The binder, a nanobody, was modelled against a patch of short strands and adjoining loops on a mannose-6-phosphate isomerase type II C-terminal domain-containing protein. This surface mixes small, hydrophobic and polar side chains. Nothing was tested at the bench, so all structures and binding effects here are computed.

Target: MLIPDAWRKTPKHRSPWGYYQILTDMPDHRIRRIVVYPGQSLSYQRHFHRSEHWYVIQGYAAVIKNGIGYALSQGKAIDLPVECWHRISNQGKENLVFIEIQTGDNFSDNDIERAEDDYGRV

Starting nanobody: QVQLVESGGGLVQAGGSLRLSCAASGSISNFFSVGWYRQAPGKQRELVAVINSRGGTAYADSVEGRSTISSDNAKNTVYLQLSSLKPEDTAVYYCNALVFVSPGSDILPQYWGQGTQVTVSS

Predicted starting complex, target first:
Amino acid sequence: MLIPDAWRKTPKHRSPWGYYQILTDMPDHRIRRIVVYPGQSLSYQRHFHRSEHWYVIQGYAAVIKNGIGYALSQGKAIDLPVECWHRISNQGKENLVFIEIQTGDNFSDNDIERAEDDYGRV
Amino acid sequence: QVQLVESGGGLVQAGGSLRLSCAASGSISNFFSVGWYRQAPGKQRELVAVINSRGGTAYADSVEGRSTISSDNAKNTVYLQLSSLKPEDTAVYYCNALVFVSPGSDILPQYWGQGTQVTVSS
């Protein structure tokens, strides 16, 4: 099935590292499409009330999961259980695009603890 | 097992230049990425520049146009050339490498150097 223009109209939530779009937001899951610009990373962080599954659509990512690095190319995935420390980095020259599936009972932006911020945000 | 040793830091006047070197003991021929990070007193560590195994480079906005990252694979060394230095560039500069544990593995051990101090006086 083709849904040609829906993707162009989905609001982007911008940050210095890239942006995300909320694709589904339900009481028991949330799905985001996340774009990370070349050389950018999300912060090293964990959540107390949700787990995440990341599936790479495009690009080449390094994921640090509880201190261990994993390479993810197109079609690769990783599970990030609740309270798992995680970070994804785009260390290539193309955009990194991945789908994030959140499960749990709290998807608030306040459900985050950060250890490092690689972008120099002061 | 890879060990990283940074060198080339020091005291420099504003407007000056430095070349930082990150020498690896052990092979980085199978690297995912090598990057330079910096941390100023009271600030979080931030990316400065990164080079990946697919030939791409990326730079933080704060140093874009004033920095060049390059590699010399024969010497297992990555360089960061910094020019037009500003007092705000004062920091400890760290080398970071993500290196595949073996060909075909998705596991990326992460290695950090001890850091080299760069101090830019006005």
């Amino acid at each position: 099935m083709l849904i040609p223009d829906a993707w162009r109209k989905t609001p982007k939530h911008r940050s210095p590292w890239g942006y995300y779009q909320i694709l589904t937001d339900m009481p028991d899951h949330r799905i985001r499409r996340i774009v990370v610009y070349p050389g950018q990373s999300l912060s090293y962080q964990r959540h107390f009330h949700r787990s995440e599954h990341w599936y790479v659509i495009q690009g080449y990512a390094a994921v640090i999961k509880n201190g261990i690095g994993y390479a993810l190319s197109q079609g690769k995935a990783i599970d990030l259980p609740v309270e798992c420390w995680h970070r994804i980095s785009n260390q290539g020259k193309e955009n990194l695009v991945f789908i994030e599936i959140q499960t749990g009972d709290n998807f608030s932006d306040n459900d985050i603890e950060r250890a490092e911020d690689d972008y120099g945000r002061v | 097992q890879v060990q990283l040793v940074e060198s080339g830091g020091g005291l420099v006047q504003a407007g000056g230049s430095l070349r930082l070197s990150c020498a690896a003991s052990g092979s980085i021929s199978n690297f995912f990425s090598v990057g330079w990070y910096r941390q100023a007193p009271g600030k979080q560590r931030e990316l400065v520049a990164v080079i990946n195994s697919r030939g791409g480079t990326a730079y933080a906005d704060s140093v874009e146009g004033r920095s060049t990252i390059s590699s010399d694979n024969a010497k297992n060394t990555v360089y960061l050339q910094l020019s037009s230095l500003k007092p705000e560039d004062t920091a400890v500069y760290y080398c970071n490498a993500l290196v595949f544990v073996s060909p075909g593995s998705d596991i990326l051990p992460q290695y950090w150097g001890q850091g080299t101090q760069v101090t830019v006086s006005s």

Numbering is sequential along each chain, with no antibody scheme applied. Mutated residues are always the binder's.

## Trial 1: CDR2 and CDR3

A58->S/Q110->E added a hydroxyl to CDR2 and a charge to CDR3. The starting design could not be placed reliably, so neither old residue had known partners. With these mutations, binding would probably be compromised. The variant also lacked a dependable pose, leaving no contacts to interpret.

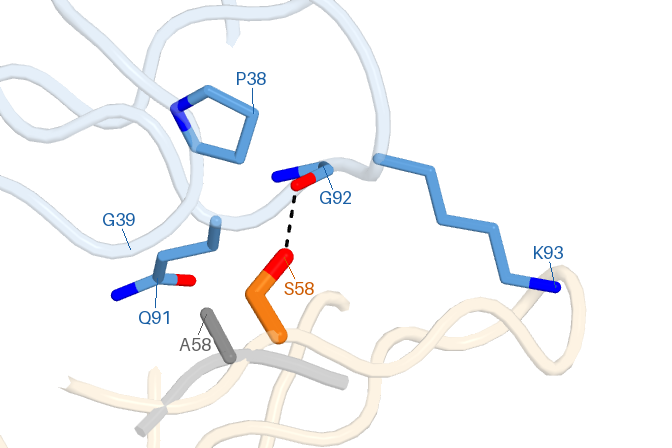
A58->S near target P38, G39 and Q91, with the old side chain gray, the new one orange and target residues blue. Here and below, any dashes link polar atoms that lie close in one sampled model; the description keeps to bonds found in a majority of the models.

## Trial 2: CDR2

R54->I/G56->D removed a positive charge and added a negative one, again at positions with no established contacts. Following this change, the binder was predicted to bind less tightly. Its placement remained uncertain.

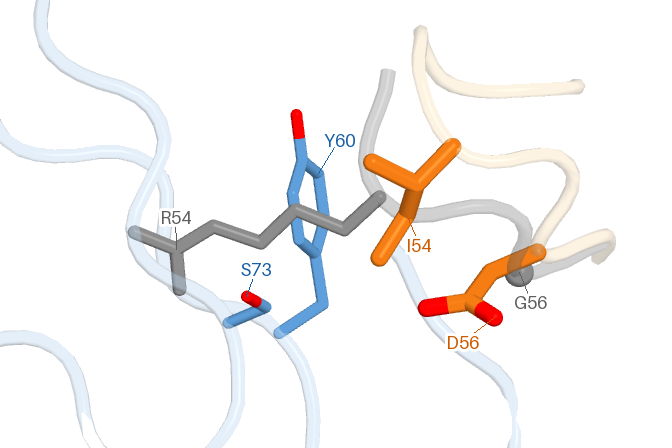
R54->I/G56->D near target Y60 and S73, with the old binder overlaid on the new pose.

## Trial 3: CDR1 and CDR3

F32->H/I107->R/Q110->E made two hydrophobic positions polar and turned an amide into an acid, all without known partners. For this variant, we expected weaker binding than the running best's. No trustworthy pose emerged to explain why.

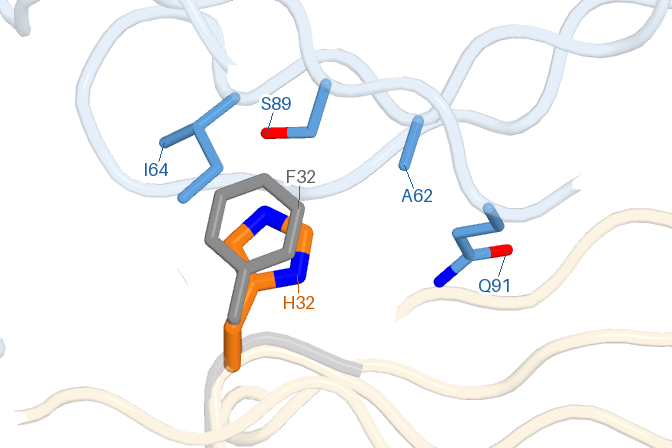
F32->H near target A62, I64, S89 and Q91, with the old binder overlaid on the new pose.

## Trial 4: CDR1 and CDR2

N30->G/A58->S deleted a CDR1 side chain and revisited the CDR2 serine, still with no contacts to go on. Binding would probably be improved, and this became the running best.

A credible pose now appeared, although G30 made no lasting contact and S58 only grazed target G39. Glycine may have let CDR1 adopt a better shape, but neither mutation was tried alone.

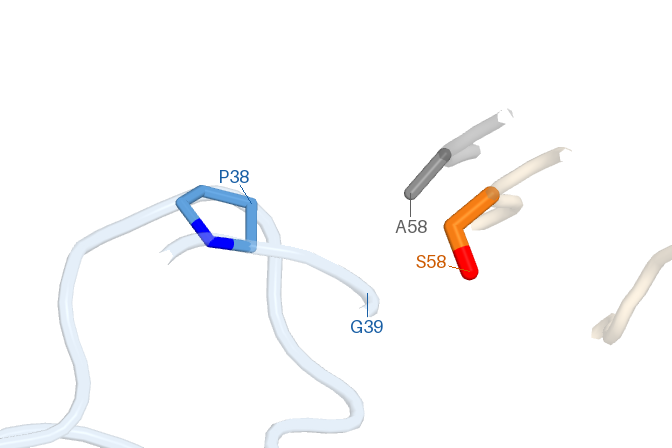
A58->S beside target P38 and G39.

## Trial 5: CDR1 and CDR3

In F32->H/Q110->E, the old phenylalanine lay against target Y60, A62, A71 and Q91, while the glutamine brushed G67, Y119 and G120. The variant was predicted to bind far less tightly, and it had no reliable pose. The smaller, more polar histidine may have left that largely hydrophobic patch poorly covered.

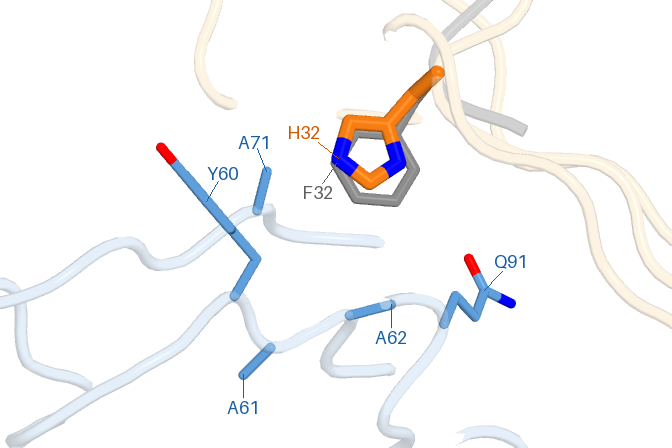
F32->H among target Y60, A62, A71 and Q91.

## Trial 6: CDR1 and CDR2

S33->D/N52->G changed two neighbours of target Q91: the serine touched it lightly, and the asparagine hydrogen-bonded to its backbone. We expected much weaker binding than the running best's. The pose became uncertain, plausibly because glycine has no side chain to make that bond, though the new charge could also have hurt.

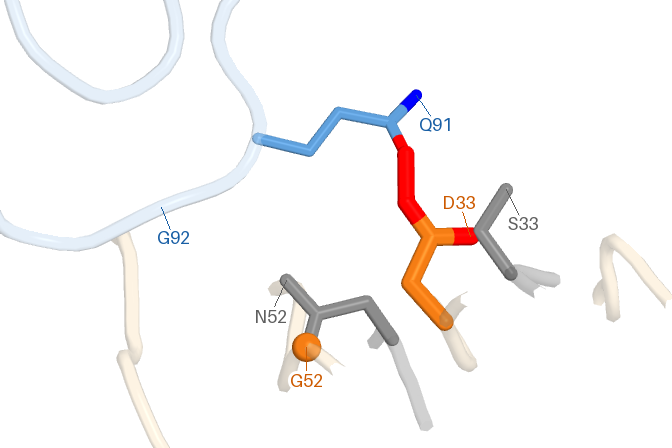
S33->D/N52->G beside target Q91 and G92.

## Trial 7: CDR2

S53->D/G56->D put acids where small residues had only skimmed target Y60 and K93, respectively. Binding would probably be improved, and both were carried forward.

D53 rested on Y60 and hydrogen-bonded to it, while D56 lay against K93 in a salt bridge. Carboxylates suit a tyrosine hydroxyl and a lysine amine, which likely outweighed losing binder Q44's contact with target E116.

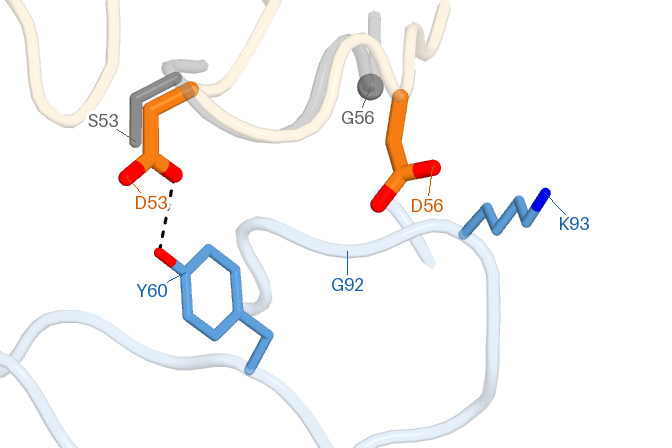
S53->D/G56->D with target Y60, G92 and K93.

## Trial 8: CDR2 and CDR3

R54->L/D56->Y/Q110->L replaced an arginine lying on target Y60, the aspartate paired with K93, and a glutamine grazing I64, G67, Y119 and G120. The binder was predicted to bind far less tightly and could no longer be placed. Losing the salt bridge was one plausible cause among the three changes.

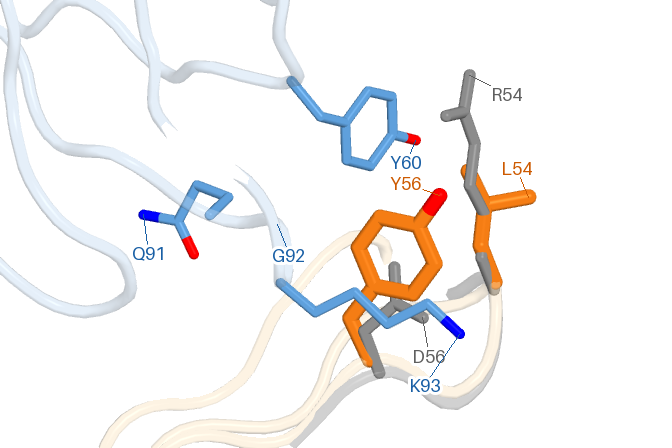
R54->L/D56->Y near target Y60 and K93, overlaid on the earlier pose.

## Trial 9: CDR1 and CDR3

F32->H/Q110->E returned, now alongside the CDR2 aspartates. F32 still covered target Y60, A62, A71 and Q91, and Q110 still made only glancing contacts. We expected far weaker binding than the running best's. The pose again dissolved, so the CDR2 gains apparently could not compensate.

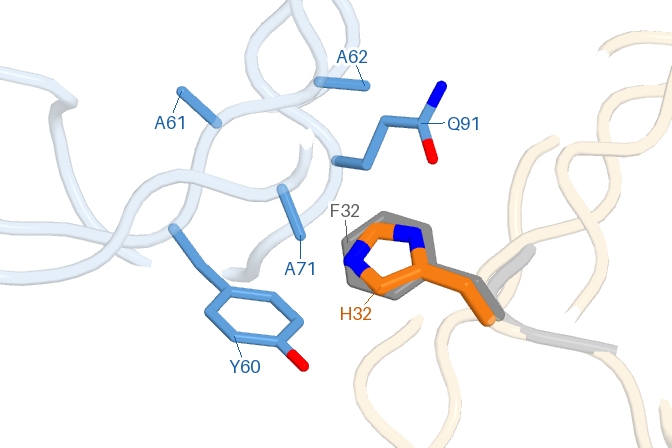
F32->H against target Y60, A62, A71 and Q91.

## Trial 10: CDR2 and CDR3

D56->E/L108->S lengthened the acid facing target K93 and shrank a leucine that lay along G69, Y70 and A71, bonded backbone to backbone with G69. Binding would probably be severely compromised, and no firm pose remained. Since glutamate kept the charge, I suspected the lost leucine packing, though the extra reach may also have mattered.

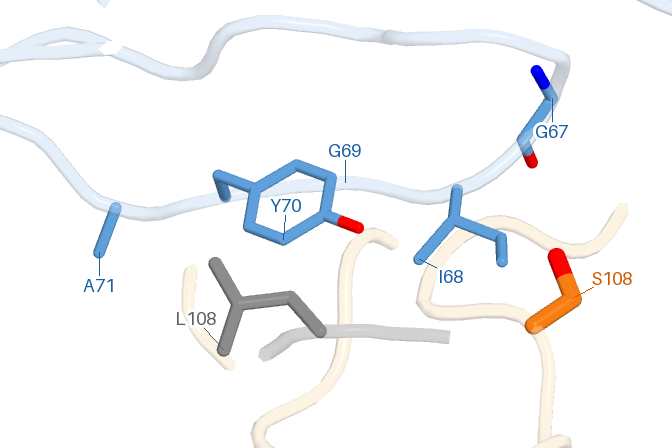
L108->S along target G69, Y70 and A71, overlaid on the earlier pose.

## Trial 11: CDR1 and CDR3

F32->E/L98->Y changed the ring on the target's Y60 patch and a leucine resting on target I64. The binder was predicted to bind much less tightly, with no dependable pose. A carboxylate would likely be costly to bury beside target A62 and A71, which left the tyrosine hard to judge.

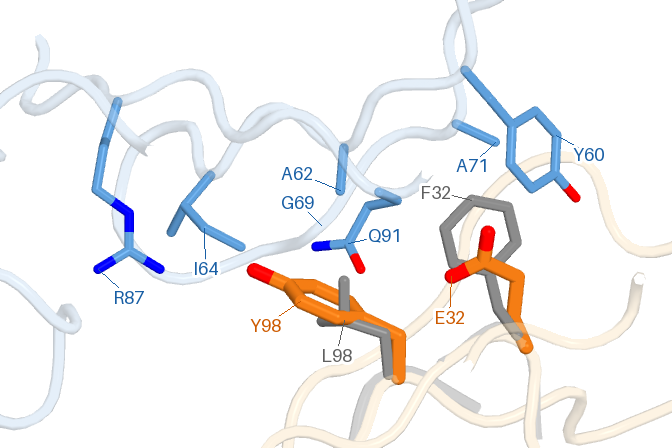
F32->E/L98->Y near target Y60, A62, I64 and Q91, overlaid on the earlier pose.

## Trial 12: CDR2 and CDR3

D56->Q/L98->H neutralised the partner of target K93 and put a polar ring in place of the leucine on target I64. We expected much weaker binding than the running best's. The pose was lost, perhaps because a charge pair and a hydrophobic contact were disturbed together.

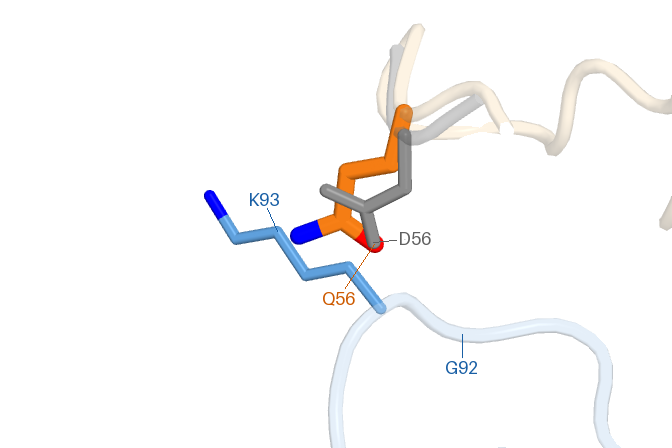
D56->Q beside target G92 and K93, overlaid on the earlier pose.

## Trial 13: CDR1 and CDR3

F32->H/L98->F/Q110->E combined the pair from trial 9 with an aromatic replacement for the leucine on target I64. Beforehand, F32 covered target Y60, A62, A71 and Q91, and Q110 was only loosely engaged. Binding would probably be improved, and all three mutations were kept.

H32 retained target Y60 and Q91, F98 spanned A62, I64 and Q91, and E110 formed a salt bridge with R87. Binder S33 and V50 also settled onto target Q91, and binder I107 onto target I68. Only L98->F separated this variant from trial 9, so it made the difference in this setting, probably by covering hydrophobic surface that histidine had vacated.

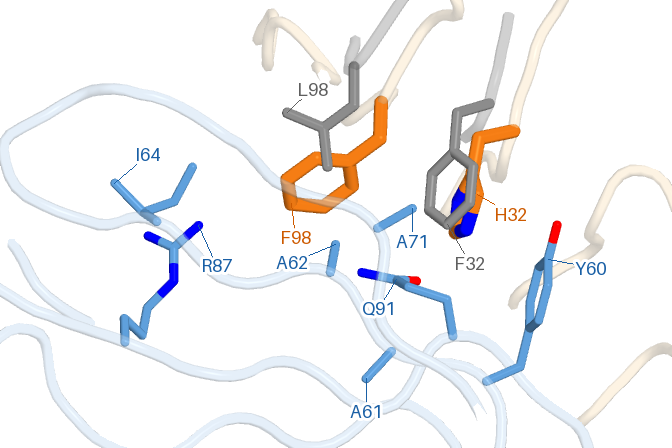
F32->H/L98->F against target Y60, A62, I64 and Q91.

## Trial 14: CDR2 and CDR3

D53->V/T57->E/L108->I altered the hydrogen-bond partner of target Y60, a threonine grazing K93, and the leucine along G69, Y70 and A71. The binder was predicted to bind far less tightly, and its pose became unreliable. Valine's side chain cannot hydrogen-bond, and isoleucine branches closer to the backbone than leucine, but the causes could not be separated.

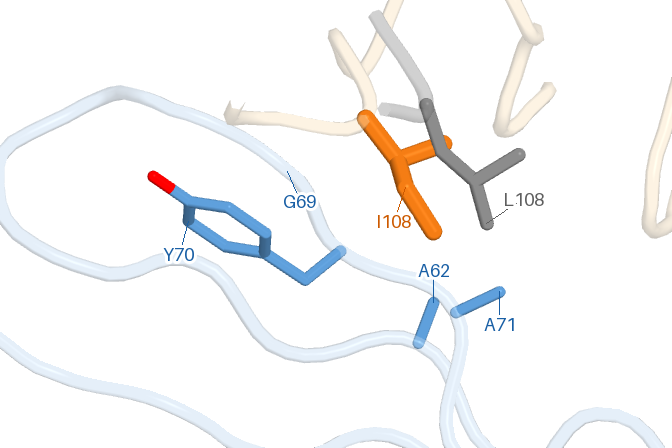
L108->I near target A62, G69, Y70 and A71, overlaid on the earlier pose.

## Trial 15: CDR3

D106->L changed a residue whose backbone hydrogen-bonded to that of target A71. We expected far weaker binding than the running best's. The bond survived, yet the binder shifted. The contacts did not explain the penalty; aspartate may have helped shape the loop.

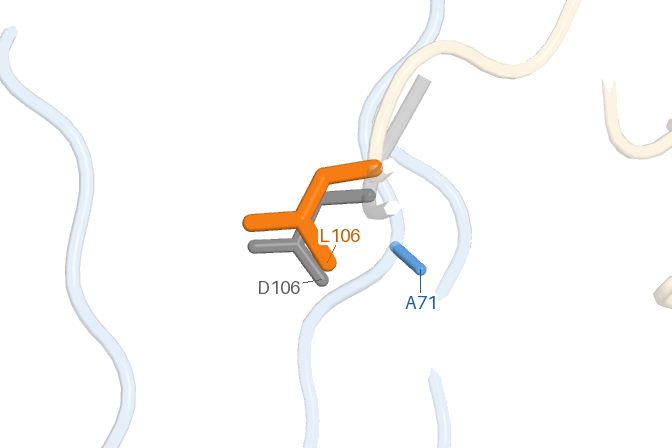
D106->L beside target A71.

## Trial 16: CDR2 and CDR3

D56->P/I107->F replaced the acid paired with target K93 and an isoleucine resting on target I68 and Y70. Binding would probably be badly compromised, and no convincing pose survived. Proline removed the charge and restricted the backbone, while the bulkier ring may have fitted poorly.

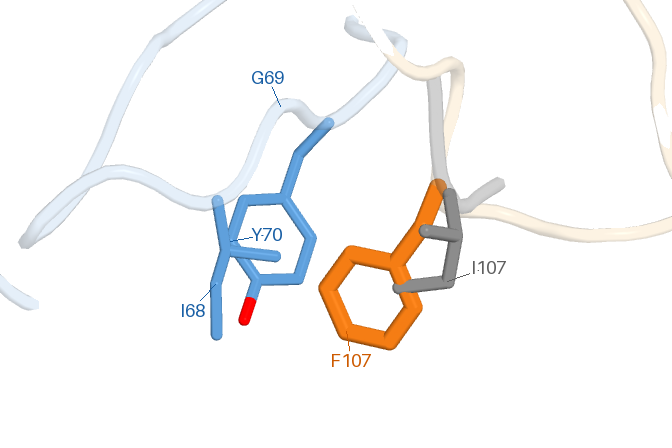
I107->F near target I68, G69 and Y70, overlaid on the earlier pose.

## Trial 17: CDR3

P109->D replaced a proline that had no persistent contact with the target. The binder was predicted to bind far more tightly, and this became the running best.

D109 made no lasting contact either, but binder L108 gained target A62 while binder I107 let go of target I68. The effect was probably indirect: removing proline's constraint may have let CDR3 seat better.

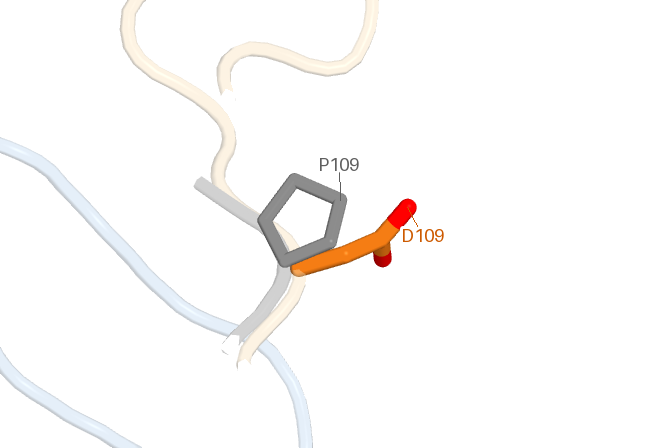
P109->D, with no target residue close enough to be drawn.

## Trial 18: CDR3

F100->L trimmed a ring that only brushed target Y60. We expected binding on par with the running best's, and the mutation was not kept. L100 had no steady partner and binder L108 lost target A62, suggesting that neither contact counted for much alone.

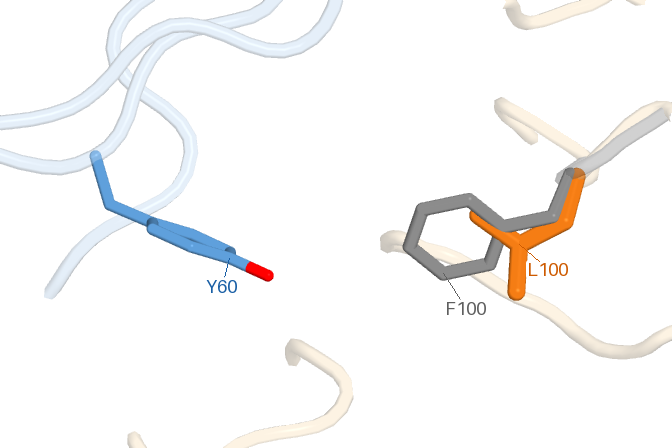
F100->L near target Y60.

## The final design

The best design overall came from trial 17 and carried N30->G/F32->H/S53->D/G56->D/A58->S/L98->F/P109->D/Q110->E. It had a well-defined modelled interface and was predicted to bind far better than the start.

Final nanobody: QVQLVESGGGLVQAGGSLRLSCAASGSISGFHSVGWYRQAPGKQRELVAVINDRGDTSYADSVEGRSTISSDNAKNTVYLQLSSLKPEDTAVYYCNAFVFVSPGSDILDEYWGQGTQVTVSS

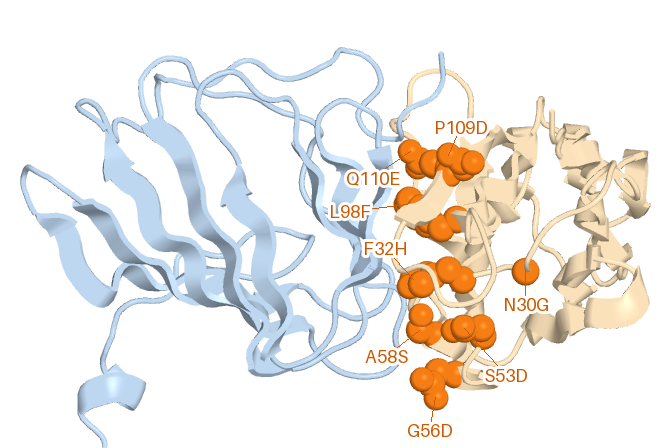
The final complex, with the target pale blue, the binder pale orange and the mutated side chains as orange spheres.

The predictions favored hydrophobic cover over target A62 and I64, ringed by polar partners. Binder F98 supplied that cover, and H32 was tolerated only alongside it. Acids at binder 53, 56 and 110 met target Y60, K93 and R87, while binder S33 and N52 hydrogen-bonded to target Q91.

In CDR3, they favored D106, I107 and L108 lying along target G69 to A71, held by backbone hydrogen bonds and aliphatic packing, with aspartate instead of proline at 109. Binder framework residues Y37, R45 and W112 packed against target Y119, although they were never varied.

The clearest change to avoid was leucine at binder 106. Replacing N52, D53, R54, D56, I107 or L108, or putting a polar side chain at 98, also went with weaker predicted binding, but always in combination with other mutations.